The target is a response regulatory domain-containing protein from the Parcubacteria group.

Target sequence: MYKVLFVDDHKPFLEMYSLKFSQSGFETAVCQDSSKVLELARQTRPDIIFLDLVMGKHDGIEVLKQLKSTLETKWIPVVMFSNIDNAADRDLCIKNGASHYLVKIRFTPTELAEYARKVLTLM

Starting nanobody, numbered sequentially: QVQLVETGGGLVQPGGSLKLSCAASGSSVIILRMGWYRQAPGKQRELVATMTRRGNIESEDSVKGRFTISRDNAKNTVYLQMNSLKPEDTAVYYCNAIGLRGGLVDYWGQGTQVTVSS

Folding the sequences together gives this model.
Amino acid sequence: MYKVLFVDDHKPFLEMYSLKFSQSGFETAVCQDSSKVLELARQTRPDIIFLDLVMGKHDGIEVLKQLKSTLETKWIPVVMFSNIDNAADRDLCIKNGASHYLVKIRFTPTELAEYARKVLTLM
Amino acid sequence: QVQLVETGGGLVQPGGSLKLSCAASGSSVIILRMGWYRQAPGKQRELVATMTRRGNIESEDSVKGRFTISRDNAKNTVYLQMNSLKPEDTAVYYCNAIGLRGGLVDYWGQGTQVTVSS
């Protein structure tokens, strides 16, 4: 069973995606607090992380950098999943090691689960 | 960005062995599946064997029992041990890697010639 970690400060979003992914056969974990993401990733060892770019003043780019600079977590795919749709933010995230940048309004929960399964079957 | 460097090809007699190696180099890309394809003169490129990071293997029936794929994830390197080589195995062998950077991306090496001839 594949493990997915969702990181977002919007609790209703986390609840919706956690439920849909669990119904799709994933084991899911959620994190609202950007300062706790690295510790949670070390403990739960997710197979893929979906990471919101904007979480209060301290943002997903800093979480991304932490994950990619840490030996235990740098090999976990981190997919940015954000309402922000501009090339500069996308390019910056990719430069800092994000595996992909997806815009929330372009995906249903089912489509995101299909994407996650496609990636994970190649792992 | 990702560069695949193949080694180990050459000329060998029937019944002989070769070990191919392919290292993926490049920053910021997670390499998921790696493997080997081959193309003989006048034929289409065909799967030989692939291996995911977790060790799931797919291989072509004609090489099962003779070819063994292995992988060192820390070095992003895939190997192909080829035993009991036959003239029919003569081909250019290409390393393939599927990476995750801005989506799924296929990377290909330039190929290494394997020639099985007496």

All structures and binding effects described here were predicted by computer, not measured in a lab.

## Design 1

Predicted binding deteriorated sharply after p.Arg54Ile/p.Arg101Gln, compared with the reference (the best design so far, initially the starting nanobody). The binder's Arg54, in CDR2, had formed a salt bridge with target Asp47 and touched Tyr2 and Met123, while Arg101 in CDR3 only grazed the target. The variant could not be placed reliably. Isoleucine cannot form that salt bridge, a plausible cause, though neither swap was tested alone.

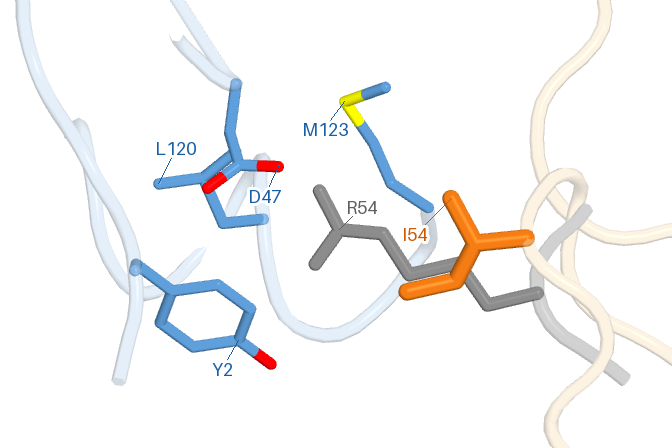
Binder p.Arg54Ile near target Tyr2, Asp47 and Met123, with the old side chain gray, the new one orange and target residues blue. Here and below, any dashes link polar atoms that lie close in one sampled model; a bond that most other predictions lack is treated as absent in the text.

## Design 2

With p.Arg33Glu, predicted binding was far down on the reference. Arg33, in CDR1, had rested against target Leu122 and shared a backbone hydrogen bond with it. Glutamate retains those backbone atoms, so the contacts don't readily explain why no dependable pose emerged.

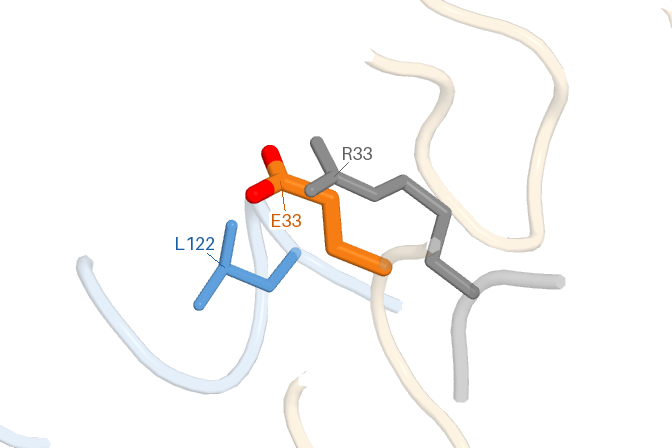
Binder p.Arg33Glu beside target Leu122.

## Design 3

Introducing p.Ile98Tyr/p.Gly103His greatly lowered expected affinity and left the pose uncertain. In CDR3, Ile98 had leaned on target Leu122, and Gly103 had bonded backbone to backbone with target Ser99. Either new ring may have crowded this close approach.

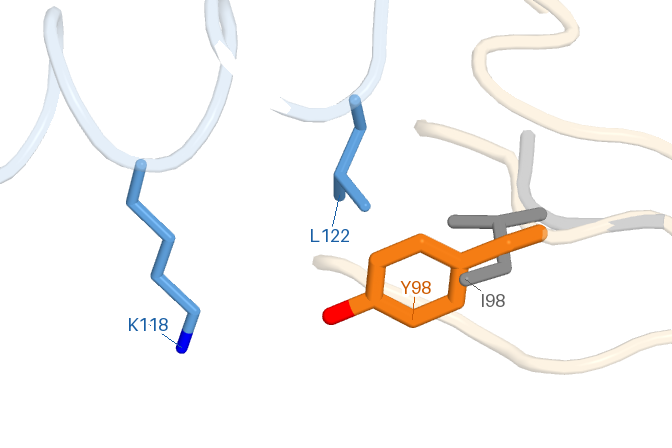
Binder p.Ile98Tyr, overlaid on the earlier pose, near target Lys118 and Leu122.

## Design 4

Compared with the reference, p.Ile30Leu/p.Gly102Phe produced much looser modelled binding, without a trustworthy pose. Ile30 in CDR1 had touched target Pro77, and Gly102 had made another backbone bond to Ser99. Glycine allows turns that phenylalanine resists, but the reshaping at position 30 could also have mattered.

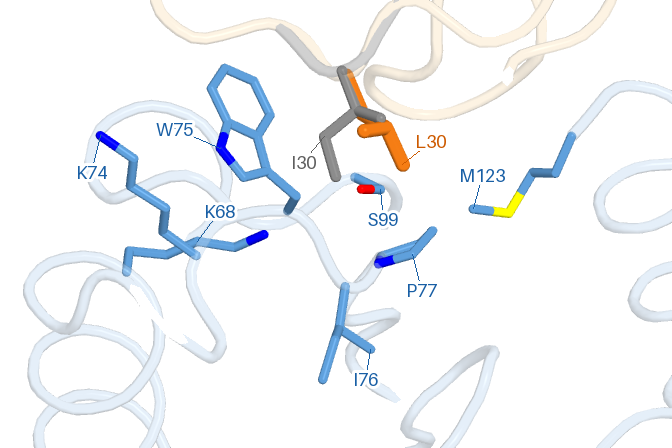
Binder p.Ile30Leu, overlaid on the earlier pose, near target Trp75, Ile76 and Pro77.

## Design 5

Computed binding deteriorated steeply after p.Ser28Met/p.Leu32Ile. In CDR1, Ser28 had lacked a lasting contact, whereas Leu32 had nestled against target Leu122 and Met123. Isoleucine branches nearer the backbone and may have fitted poorly, though with two swaps and no settled pose that remains a guess.

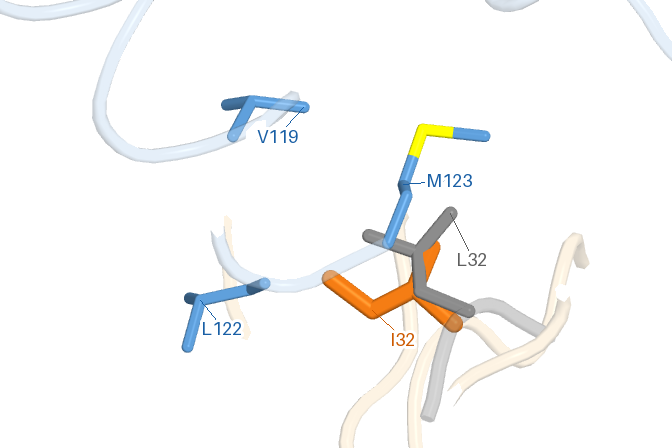
Binder p.Leu32Ile near target Val119, Leu122 and Met123.

## Design 6

With p.Ser28Asn/p.Arg53Phe, predicted binding was up, and this design became the reference. Asn28 hydrogen-bonded to the backbone of target Lys95 and touched Gly97. In CDR2, Phe53 gave up arginine's backbone bond to target Met123 but still lay against it and added Trp75, a natural partner for an aromatic ring. Elsewhere, binder Gly102 gained a backbone bond to target His100, while Arg33 loosened from Leu122. Either swap could have driven the gain.

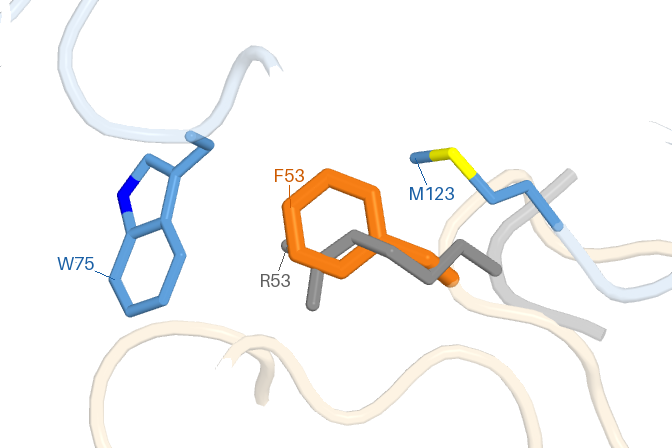
Binder p.Arg53Phe beside target Trp75 and Met123.

## Design 7

The swap p.Phe53Ile cut expected affinity drastically, and no convincing complex formed. Isoleucine is hydrophobic too, but it probably lacked the reach and flat face that let phenylalanine cover target Trp75 and Met123.

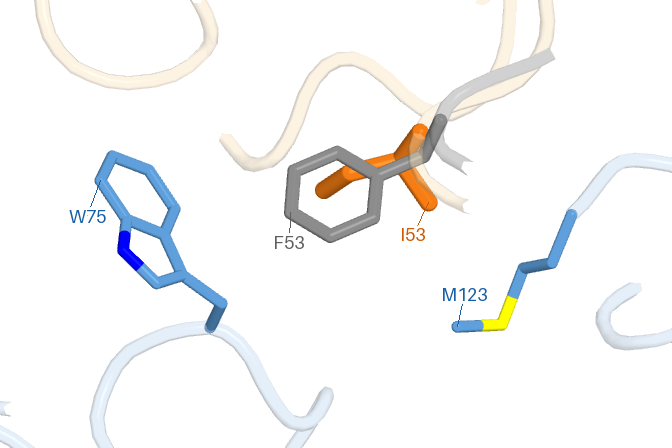
Binder p.Phe53Ile beside target Trp75 and Met123.

## Design 8

Against the reference, p.Leu32Tyr/p.Leu104Gln gave far looser predicted binding and an unresolved pose. Both leucines had touched target Leu122, with Leu32 also meeting Met123 and Leu104, in CDR3, meeting Lys118. Added bulk on one side or polarity on the other could have spoiled this greasy contact.

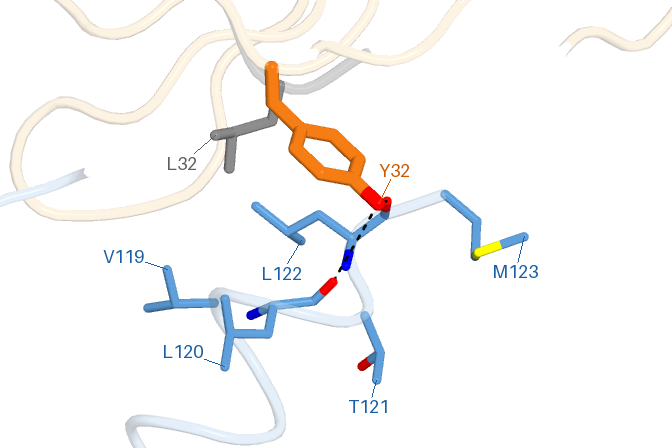
Binder p.Leu32Tyr near target Val119, Leu122 and Met123.

## Design 9

Modelled binding deteriorated severely after p.Leu104Arg, with no reliable placement of the binder. Leucine had offered plain hydrocarbon to target Leu122 and Lys118. Arginine presumably suited neither, bringing a positive charge to both a nonpolar side chain and a positive one.

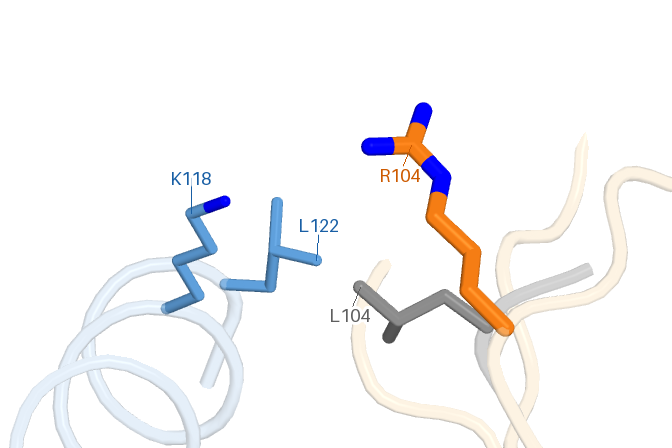
Binder p.Leu104Arg beside target Lys118 and Leu122.

## Design 10

With p.Arg101Tyr/p.Leu104Ile, computed binding was up, making this the new reference. Arg101 had merely brushed target Ser99, whereas Tyr101 settled against Ile94. Ile104 kept the contacts with target Lys118 and Leu122 and added Val119. Together they seem to have added enough hydrophobic contact to outweigh losing the bond from binder Gly102 to target His100.

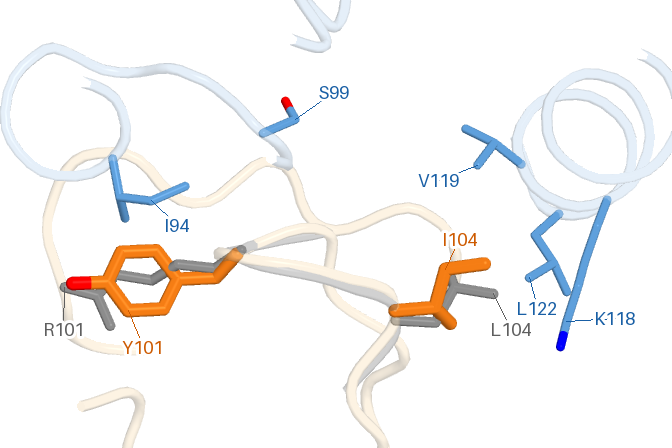
Binder p.Arg101Tyr/p.Leu104Ile near target Ile94, Lys118, Val119 and Leu122.

## Design 11

Making p.Gly103Asn/p.Ile104Trp lowered predicted affinity heavily and left the pose in doubt. Gly103 had held the backbone of target Ser99, and Ile104 had fitted against Lys118, Val119 and Leu122. Both replacements were larger, suggesting that this stretch of CDR3 had little spare room.

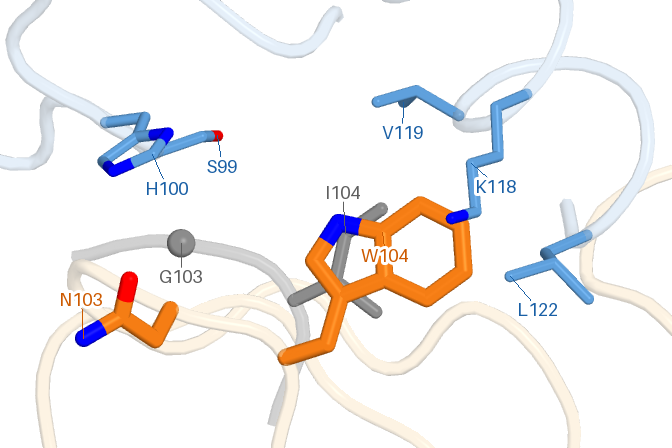
Binder p.Gly103Asn/p.Ile104Trp near target Ser99, Lys118, Val119 and Leu122.

## Design 12

Relative to the reference, p.Ile30Ser produced much looser expected binding, with no credible pose. Ile30 by now touched both Trp75 and Pro77 on the target. Small, polar serine probably left those rings uncovered.

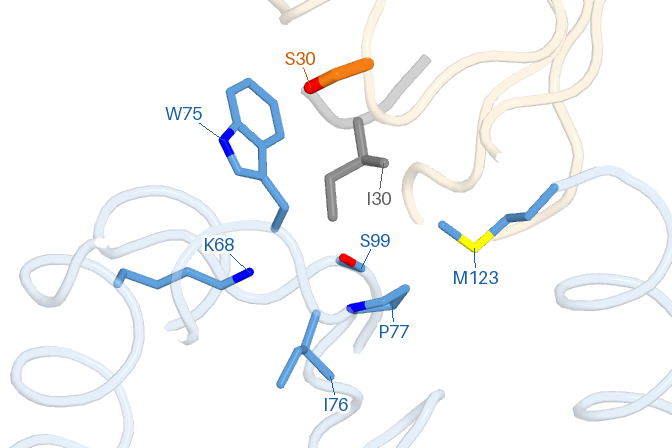
Binder p.Ile30Ser, overlaid on the earlier pose, near target Trp75, Ile76 and Pro77.

## Design 13

Predicted binding deteriorated greatly after p.Leu32Tyr/p.Leu100Val, and the pose was again unclear. Leu100, in CDR3, had reached target Pro77, Ser99 and Val119, which shorter valine might not span. Tyrosine at 32, beside target Leu122 and Met123, had now featured in two large losses, though never alone.

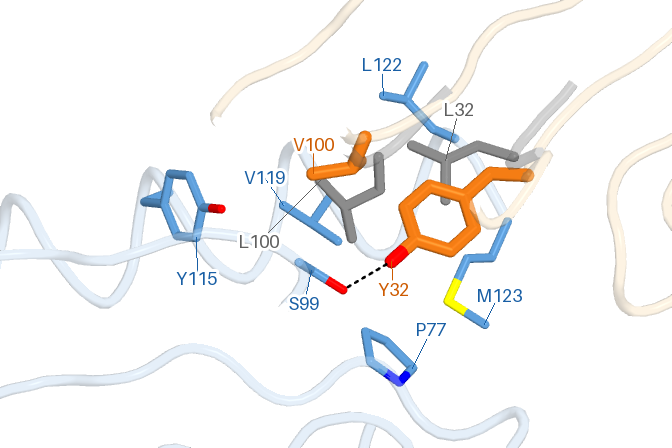
Binder p.Leu32Tyr/p.Leu100Val near target Pro77, Val119, Leu122 and Met123.

## Design 14

With p.Ile30Phe/p.Ile104Gln, modelled binding was down on the reference. Phe30 left target Trp75, kept Pro77 and reached Val79, Ser99, His100 and Val119, while Gln104 only skimmed Leu122. Binder Ile98 lost Leu122, Leu100 lost Pro77, and Gly103 lost its bond to Ser99. The ring's new contacts apparently did not make up for a loosened CDR3.

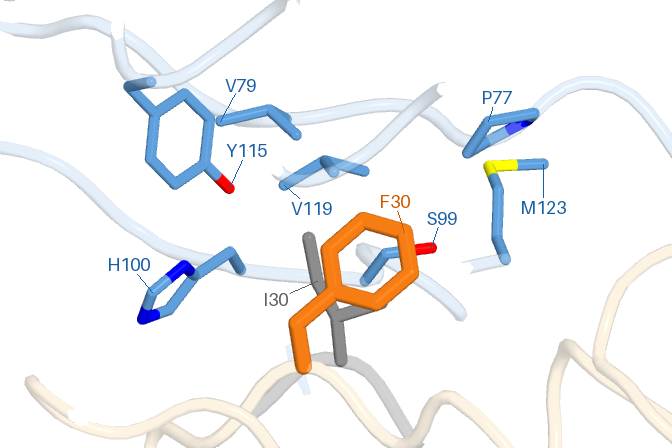
Binder p.Ile30Phe, with the old binder overlaid on the new pose, near target Pro77, Val79, His100 and Val119.

## Design 15

The swap p.Phe53Asn sharply lowered computed affinity, leaving no well-defined pose. A short amide was likely a poor cover for target Trp75 and Met123. With isoleucine also disfavored and arginine workable at the start, reach appeared to matter here.

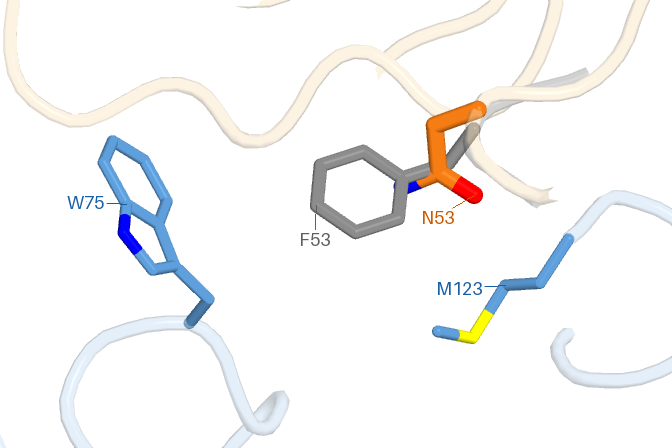
Binder p.Phe53Asn beside target Trp75 and Met123.

## Design 16

Compared with the reference, p.Arg33Pro/p.Ile98Asn gave far looser predicted binding. Pro33 sat against target Leu122, which arginine now only grazed, but Asn98 lost isoleucine's hold on that residue, and binder Ile104 slipped off target Val119. Lost hydrophobic contact may be responsible, or proline may have distorted CDR1.

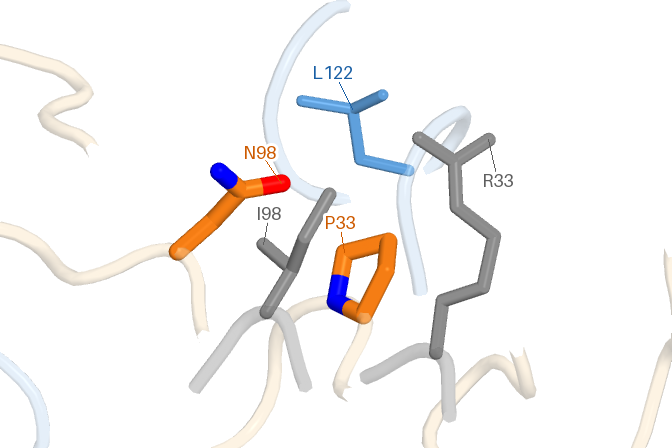
Binder p.Arg33Pro/p.Ile98Asn near target Leu122.

## Design 17

Predicted binding improved after p.Leu100Phe, and the swap was kept. Phenylalanine retained leucine's contacts with target Pro77, Ser99 and Val119, added Val79, His100 and Tyr115, and gained a backbone hydrogen bond to Ser99. The ring seems to have filled a largely hydrophobic pocket that leucine only partly occupied. Phe30 had reached much the same site in design 14, but this time CDR3 kept its other contacts.

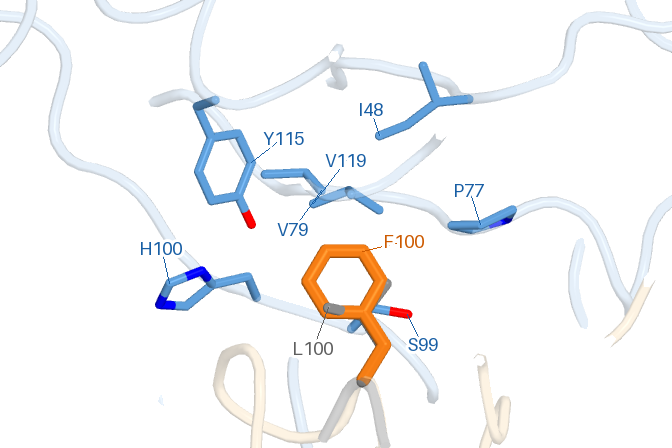
Binder p.Leu100Phe among target Pro77, Val79, Ser99, His100, Tyr115 and Val119.

## What the target wants

The best design overall was design 17, carrying p.Ser28Asn/p.Arg53Phe/p.Leu100Phe/p.Arg101Tyr/p.Leu104Ile. Its predicted binding was far better than the starting nanobody's, although its interface was modelled with only moderate confidence.

Final sequence: QVQLVETGGGLVQPGGSLKLSCAASGSNVIILRMGWYRQAPGKQRELVATMTFRGNIESEDSVKGRFTISRDNAKNTVYLQMNSLKPEDTAVYYCNAIGFYGGIVDYWGQGTQVTVSS

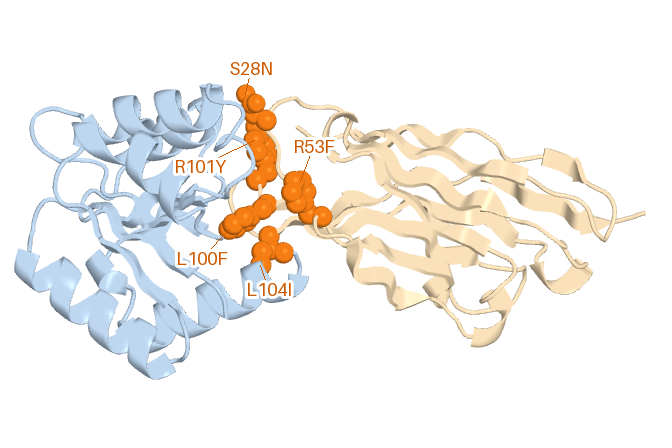
The final complex, with the target pale blue, the binder pale orange and the changed side chains as orange spheres.

The predictions favored well-fitted hydrophobic side chains on the binder: phenylalanine at 100 in the pocket between target Pro77 and Tyr115, phenylalanine at 53 against Trp75 and Met123, and isoleucine at 30 against Trp75 and Pro77. Binder Leu32, Ile98 and Ile104 surrounded target Leu122, and Tyr101 covered Ile94. Polar anchors came from binder Arg54, paired with target Asp47, from Thr52, bonded to Met123, and from Gly102 and Gly103, bonded to the Ser99 backbone. Asn28 was carried along but was not among the final contacts.

Single swaps argued against serine at 30, glutamate at 33, isoleucine or asparagine at 53, and arginine at 104. Paired swaps suggested, less firmly, keeping Arg54 and both glycines, and avoiding bulky rings at 32, 98 and 104 or polar side chains at 98 and 104.